Changing a nanobody against ribosomal protein L35Ae

The target is 50S ribosomal protein L35Ae from Conexivisphaera calida.

Target sequence: MGPSMRAIIVGYRRGPGKIYQDVALVRVLSWDRSTDLRGWNVVAVDAKGNRYEGIVIRRHGNGDVVRVRFKPNLPGQMIGHPVDMQPGPNMKAN

Starting nanobody, numbered sequentially along the chain: QVQLVESGGGLVQPGGSLRLSCAASGISIRGNMMGWYRQAPGKQRELVARSYRLGGTDYADSVKGRFTISRDNDKSTVYLQMNSLKPEDTAVYYCNIVYFDLDTEEFYDSWGQGTQVTVSS

In silico complex, binder last:
């Protein structure tokens, strides 16, 4: 178990008719931006308890936003939702 | 090459129990989402149970309290314990893995060939 970060879904990257099947944009709170978040796990749970798991694929721009691919795909009503982020299995201090 | 092989199906009386196994090769199940689905004749394949990558489980309403998904990462095997079986549980049961490839940046599915469960008096 390693440190976790909180984040917020702020949008989707592409494309007409498939917005919710592409890539989510996630703003990472309190990220010092020195940590490489590629491969990190992202968890979203909606109000009905439906669980969506994602993996960070890369930075989006030069700020505090990362691109996350989710499975299952996020519904549109998740924009603005808080999510939890945590490192993959090998990210612990050993 | 990711492969899943189900076993443990068979004929059982109503109220009986079965334990299905799904052995994975070509991939570790650790850190991957695993699931059991079923398909009865003339019906669409439906989710039965899901074991999430980061912990937690999810069950179809029709099986809650009767079925339990679990995994043994050392044996690369996921299980479905099926108790209090009913005739409507009769179906082919399929194992599913969802895994991520960092090079392609995509999630992928793989499926087993299925194991028949028949609940009949």
């Amino acid at each position: 178990m390693g440190p976790s970060m909180r984040a917020i879904i702020v949008g989707y990257r592409r494309g007409p008719g498939k917005i919710y099947q592409d890539v989510a944009l996630v703003r990472v709170l309190s990220w010092d931006r020195s940590t490489d978040l590629r491969g990190w796990n992202v968890v979203a749970v909606d109000a009905k308890g439906n669980r969506y798991e994602g993996i960070v694929i890369r930075r989006h721009g030069n700020g505090d936003v990362v691109r996350v691919r989710f499975k299952p795909n996020l519904p549109g009503q998740m924009i603005g939702h808080p999510v939890d982020m945590q490192p993959g299995p090998n990210m612990k201090a050993n | 090459q990711v492969q899943l092989v189900e076993s443990g199906g068979g004929l059982v009386q109503p109220g009986g129990s079965l334990r299905l196994s799904c052995a994975a090769s070509g991939i570790s199940i650790r850190g991957n989402m695993m699931g059991w689905y079923r398909q009865a004749p003339g019906k669409q394949r439906e989710l039965v149970a899901r074991s999430y990558r980061l912990g937690g489980t999810d069950y179809a309403d029709s099986v809650k309290g009767r079925f339990t998904i679990s995994r043994d990462n050392d044996k690369s095997t996921v299980y479905l314990q099926m108790n209090s079986l009913k005739p409507e549980d009769t179906a082919v049961y399929y194992c599913n893995i969802v895994y991520f490839d960092l090079d392609t940046e995509e999630f992928y599915d793989s499926w087993g060939q299925g194991t028949q469960v028949t609940v009949s008096s």

Every structure and every effect on binding described here comes from computation, and none has been measured.

1. Changing R53->H in CDR2 and F107->K in CDR3 gives a large predicted loss. The nanobody's R53 hydrogen-bonds to target N41, E53 and the G54 backbone, forms a salt bridge with E53 and lies against I55. Its F107 rests among target I55, R69, F70 and K71. Histidine lacks arginine's reach, and lysine brings positive charge toward two basic residues. Either could explain why the model no longer places the binder reliably. The starting sequence remains the working design.

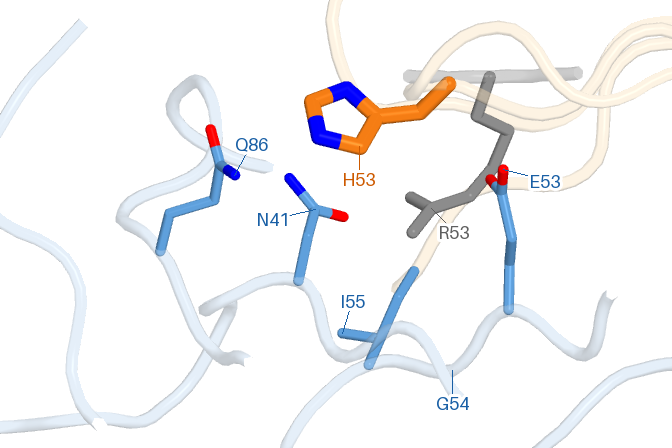
R53->H beside target N41, E53, G54 and I55, with the old side chain gray, the new one orange and target residues blue. These views use one predicted model apiece and draw its polar contacts as dashes; the discussion ignores those that don't recur across predictions.

2. With D103->E and D109->E, both in CDR3, predicted binding is about the same. Neither aspartate holds a steady contact. One carbon longer, E103 grazes target R38 and E109 forms a salt bridge with target K71. A new charge pair need not pay off, perhaps because exposed charges already interact well with water. Neither change is kept.

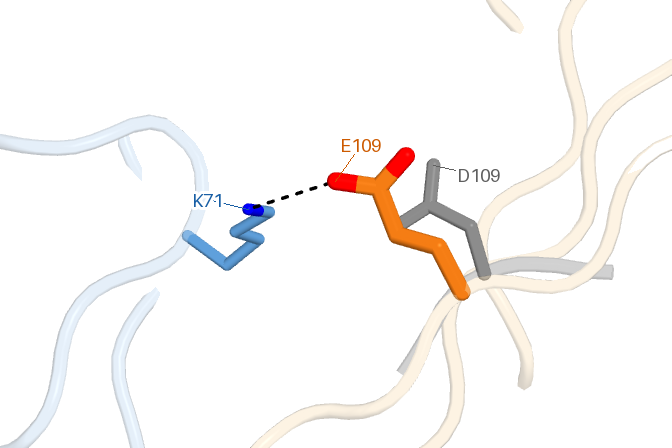
D109->E beside target K71.

3. L54->K, in CDR2, is predicted to weaken binding sharply. The leucine sits against target N41 and E53 and makes a backbone hydrogen bond to E53. Lysine might seem a natural partner for that glutamate, yet the variant finds no dependable position. The site probably suits a compact, nonpolar side chain better than a long, charged one. L54 stays.

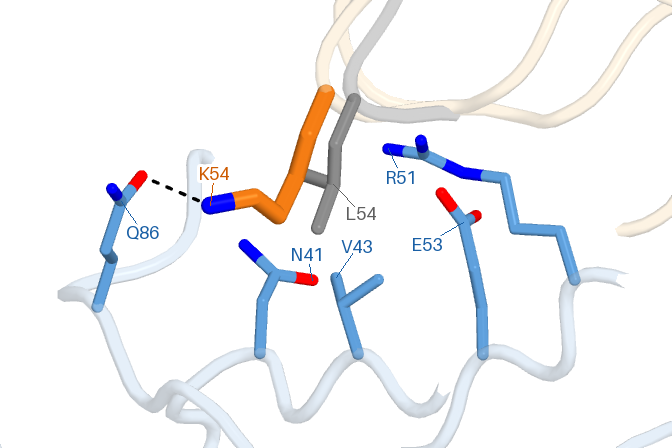
L54->K near target N41, V43, R51 and E53.

4. When L54->N is paired with D109->E, predicted affinity falls. The complex becomes uncertain, so neither new residue has contacts to read. Asparagine is close to leucine in size but polar, and may cover target N41 and E53 less well. Since E109 was tolerated in round 2, position 54 is the likelier cause. Both changes are dropped.

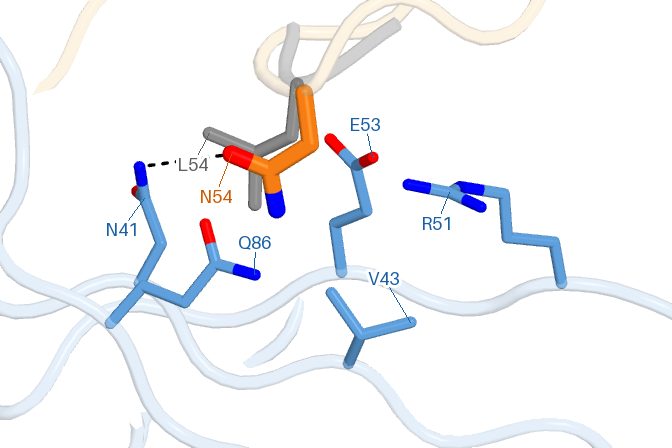
L54->N near target N41, V43, R51 and E53.

5. M33->P, in CDR1, brings a large predicted loss. The methionine has no steady target contact, so lost contacts cannot explain why the binder stops docking consistently. Proline restricts the backbone and removes a hydrogen-bond donor, which may disturb the structure supporting the binding loops. The methionine is retained.

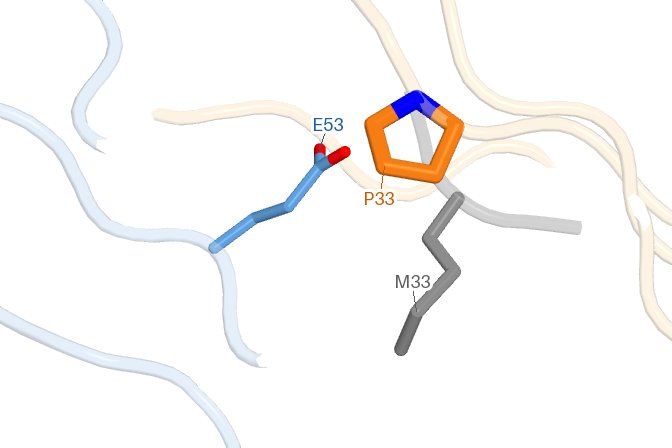
M33->P with target E53.

6. Predicted binding is weaker with L54->G. Glycine removes the side chain that lay against target N41 and E53 and loosens the backbone, and no clear binding position emerges. Because glycine adds neither bulk nor charge, the result suggests that leucine contributes something of its own. The working design is unchanged.

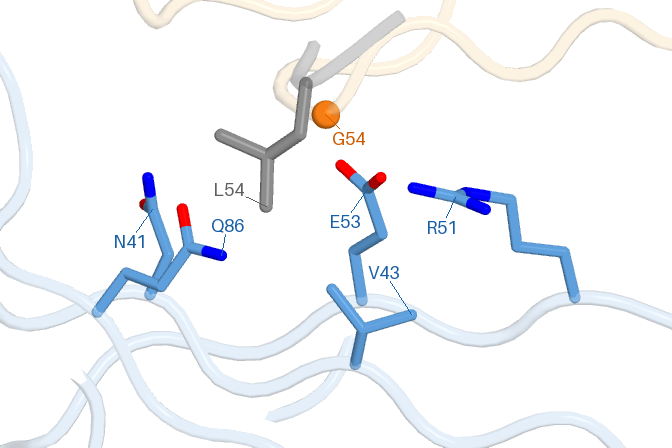
L54->G near target N41, V43, R51 and E53.

7. Y52->F, in CDR2, is predicted to strengthen binding. Both rings lie against R51 and E53 on a target strand, so the contacts do not explain the gain. The tyrosine hydroxyl has no hydrogen bond to the target, and removing it may spare the cost of drawing a polar group out of water. F52 enters the working design.

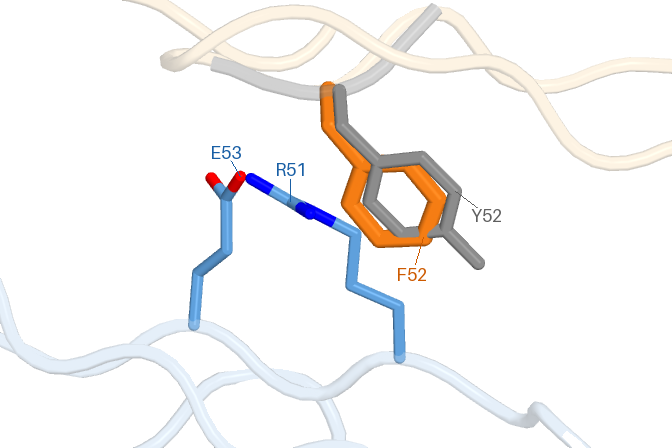
Y52->F beside target R51 and E53.

8. Together, G55->Q in CDR2 and L102->Y in CDR3 give a predicted gain. Q55 keeps the backbone hydrogen bond that glycine made to target R51. L102 touched target R38 and made a backbone hydrogen bond to it, whereas Y102 leans on target N90. The binder's F100 also loses contact with target R69. The larger ring may find useful new surface, but this round cannot divide the credit. Both changes are carried forward.

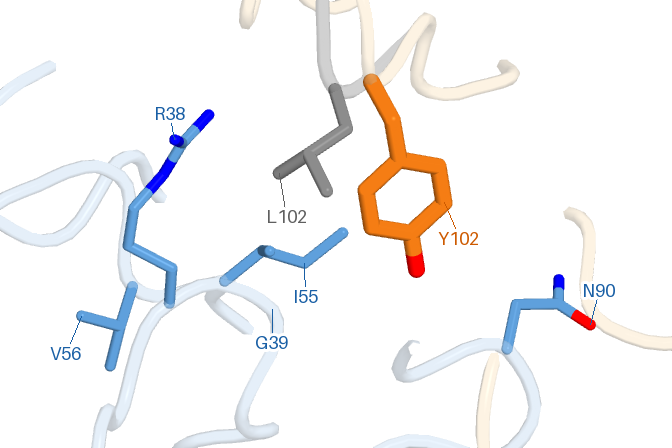
L102->Y with target R38, G39, I55 and N90.

9. Predicted affinity falls steeply with F52->Y and the CDR3 change V98->Y, and the binder's placement becomes unreliable. F52 lay against target R51 and E53, and V98 against target K71. Tyrosine at 52 docked in the starting design, so suspicion falls mainly on 98, where a large ring may not fit in place of a small valine. Neither change is adopted.

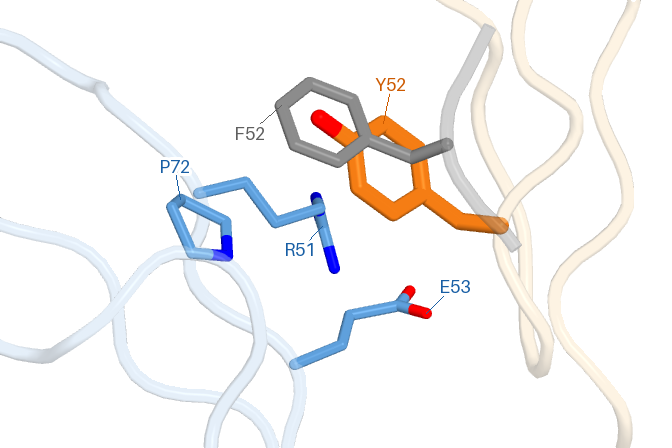
F52->Y near target R51, E53 and P72.

10. R50->G in CDR2, combined with V98->P, produces a large predicted loss. The binder's R50 only brushes target P72, while V98 meets target K71, and the variant has no settled arrangement. Glycine makes a backbone more flexible and proline constrains it, so either could misshape the base of a binding loop. The working design stands.

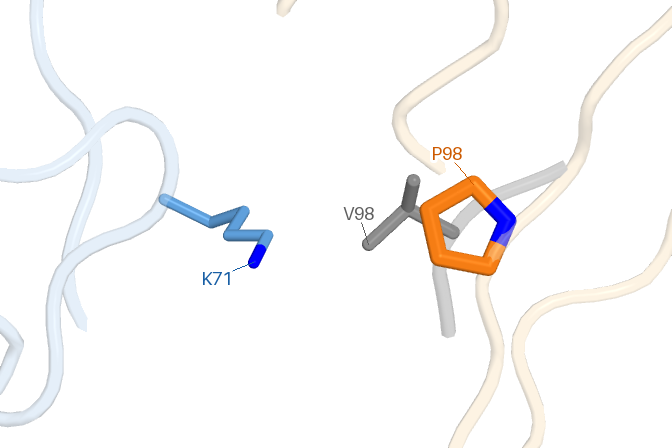
V98->P beside target K71, with the variant laid onto the earlier design's pose.

11. With R50->G and L54->R, predicted binding is much weaker. The light touch on target P72 and leucine's contacts with target N41 and E53 give way to an uncertain complex. Arginine at 54 echoes the long, positive lysine of round 3, although the missing R50 side chain could matter as well. Both changes are discarded.

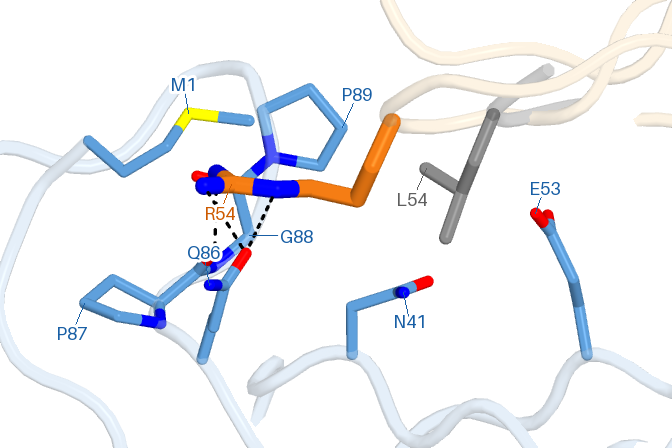
L54->R near target N41, E53, Q86 and P89.

12. L54->I and Y102->I are predicted to weaken binding. Isoleucine at 54 preserves the contacts with target N41 and E53, including the backbone hydrogen bond, consistent with a preference for nonpolar side chains of this size. I102 gives up tyrosine's contact with target N90 and finds no steady replacement. That is the visible cost, though the different branching at 54 may contribute. L54 and Y102 remain.

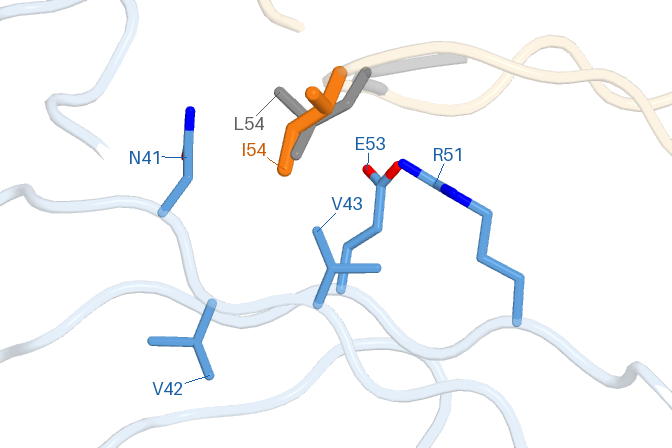
L54->I near target N41, V43, R51 and E53.

13. Y102->L with E106->K, both in CDR3, gives a predicted loss. The binder shifts, L102 trades target N90 for the earlier contacts with target R38, and F100 regains target R69. Where E106 rested against R69, K106 hardly reaches it, plausibly because like charges repel. Losing the tyrosine could also account for the result, and the pair is set aside.

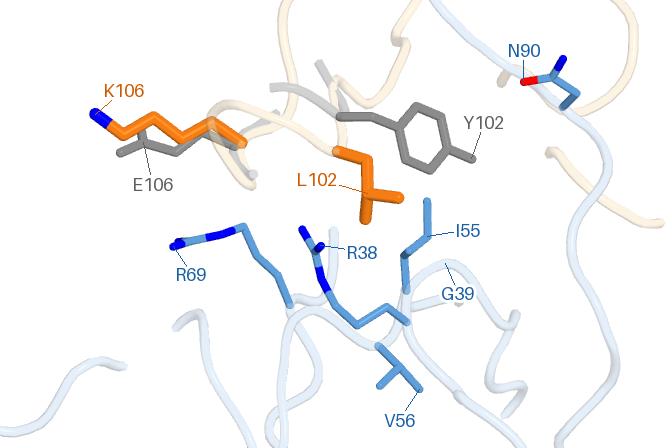
Y102->L and E106->K with target R38, R69 and N90.

14. Predicted affinity drops sharply after F52->W and R53->K, and the model cannot settle on a complex. Tryptophan may be too bulky for phenylalanine's place against target R51 and E53. Lysine keeps the charge of the binder's R53 but lacks its broad guanidinium group, and probably cannot reproduce its hydrogen bonding across target N41, E53 and G54. The two effects cannot be separated, and neither change is kept.

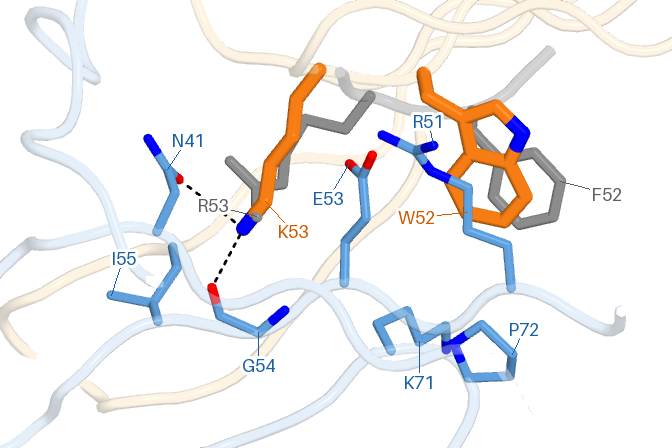
R53->K and F52->W near target N41, R51, E53, G54 and I55.

15. F52->E together with Q55->W leads to a large predicted loss, with no trustworthy docking. Glutamate removes the ring lying against target R51 and E53, and although it could attract the first, it could repel the second. Tryptophan adds bulk where Q55 makes a backbone hydrogen bond to R51. Either might unseat CDR2, so F52 and Q55 stay.

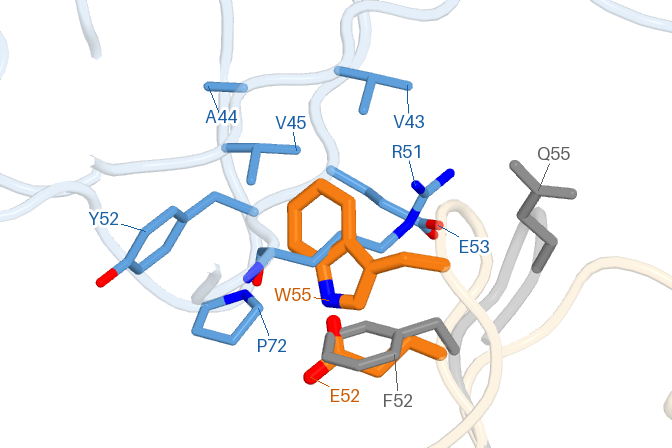
Q55->W and F52->E near target V43, R51, Y52 and E53, with the variant laid onto the earlier design's pose.

16. F52->L and the CDR3 change F100->N are predicted to weaken binding greatly. Two rings go at once, one from target R51 and E53, the other from target I55 and I57, and the binding position becomes doubtful. Small, polar asparagine seems a poor cover for two isoleucines, and leucine lacks phenylalanine's flat face. Both phenylalanines are retained.

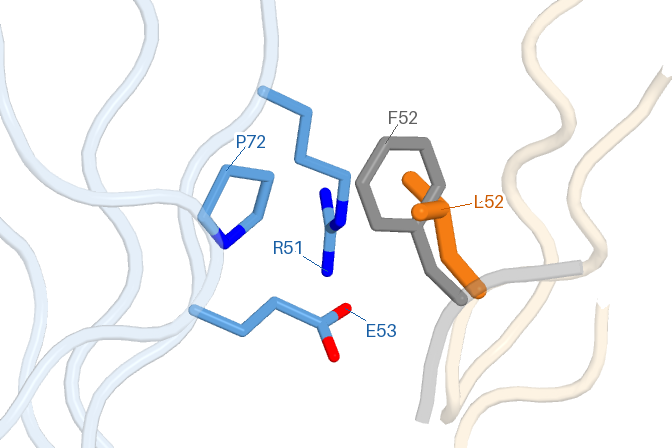
F52->L near target R51, E53 and P72, with the variant laid onto the earlier design's pose.

17. With F107->S alone, predicted binding is far weaker. Serine hydrogen-bonds to target R69 but cannot fill the space among target I55, R69, F70 and K71. The binder shifts, and its M33, R53 and F100 pick up contacts with target K71, G39 and R38, respectively. Meanwhile L54 stops resting on target E53, and E105 loses target I57 and its backbone hydrogen bond to R69. The ring appears to anchor the whole arrangement, and it stays.

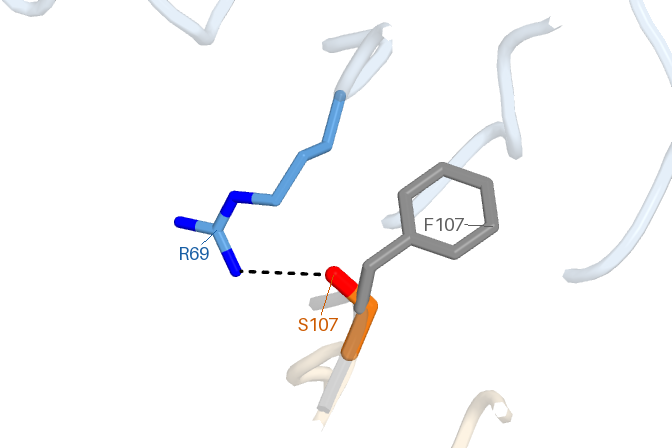
F107->S beside target R69, with the old binder laid onto the new pose.

18. Predicted affinity rises with E106->Y and D109->E. Like the glutamate before it, Y106 lies against target R69, but it offers an aromatic face that can suit an arginine side chain. E109 adds a salt bridge to target K71 where aspartate had no steady contact. That bridge came with no net gain in round 2, which hints at a role for the tyrosine without isolating it. Both changes join the working design.

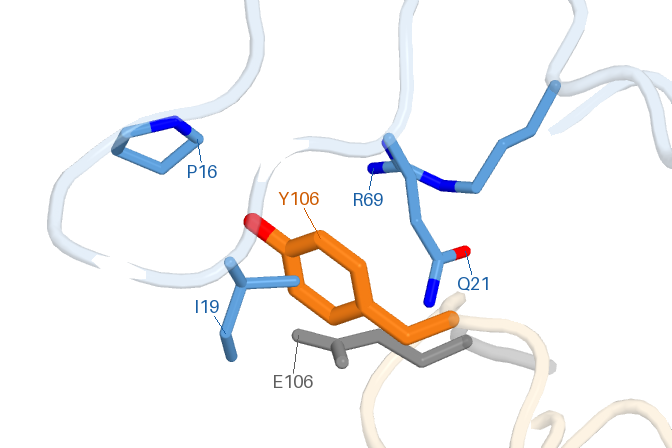
E106->Y near target P16, I19, Q21 and R69.

19. R50->V with Y106->W gives a large predicted loss. R50 skimmed target P72 and Y106 lay against target R69, but the variant cannot be placed with confidence. Tryptophan may crowd its site. Alternatively, R50 may support the binder's own structure, since every variant lacking it fares badly, though always alongside another change. Neither change is taken up.

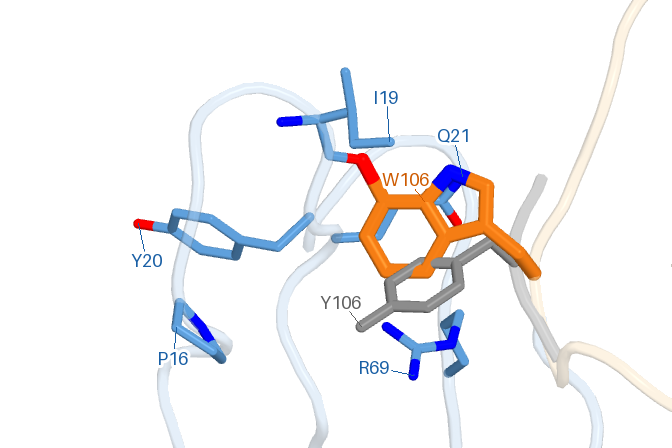
Y106->W near target P16, I19, Q21 and R69.

The best design overall is the working design from round 18, carrying Y52->F, G55->Q, L102->Y, E106->Y and D109->E. Its modelled interface is confident, and its predicted binding is much stronger than that of the start.

Final nanobody: QVQLVESGGGLVQPGGSLRLSCAASGISIRGNMMGWYRQAPGKQRELVARSFRLQGTDYADSVKGRFTISRDNDKSTVYLQMNSLKPEDTAVYYCNIVYFDYDTEYFYESWGQGTQVTVSS

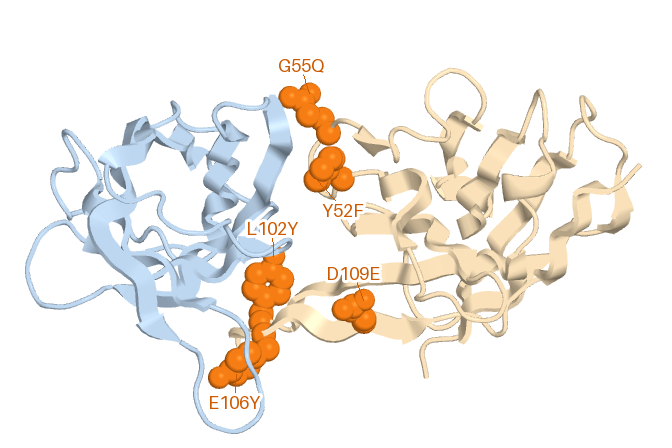
The whole final complex, with the target pale blue, the binder pale orange and the side chains that differ from the start as orange spheres.

Along the target strand holding R51, E53, G54 and I55, the predictions favor a closely fitted CDR2. The binder does best with phenylalanine at 52, arginine at 53 for its spread of hydrogen bonds, and leucine at 54 against target N41 and E53. Q55 contributes backbone hydrogen bonds to target R51 and E53.

In CDR3, the predictions favor aromatic and nonpolar cover. F107 has the clearest support, sitting among target I55, R69, F70 and K71, with a backbone hydrogen bond to target Q21 in the final model. F100 covers target I55 and I57, and the small V98 meets target K71. Tyrosines at 102 and 106 rest on target M91 and R69 in the final model, though each arrived with a second change. Glutamates at 105 and 109 pair with target R58 and K71, and E105 also touches I57 and makes a backbone hydrogen bond to R69.

The predictions argue most directly against serine at binder position 107, lysine or glycine at 54, and proline at 33. On the less certain evidence of paired changes, they also discourage replacing R50, R53, V98 or F100, putting tryptophan at 52, 55 or 106, and placing lysine near target R69. Across these rounds, they favor keeping well-fitted side chains over trading them for a possible salt bridge or hydrogen bond.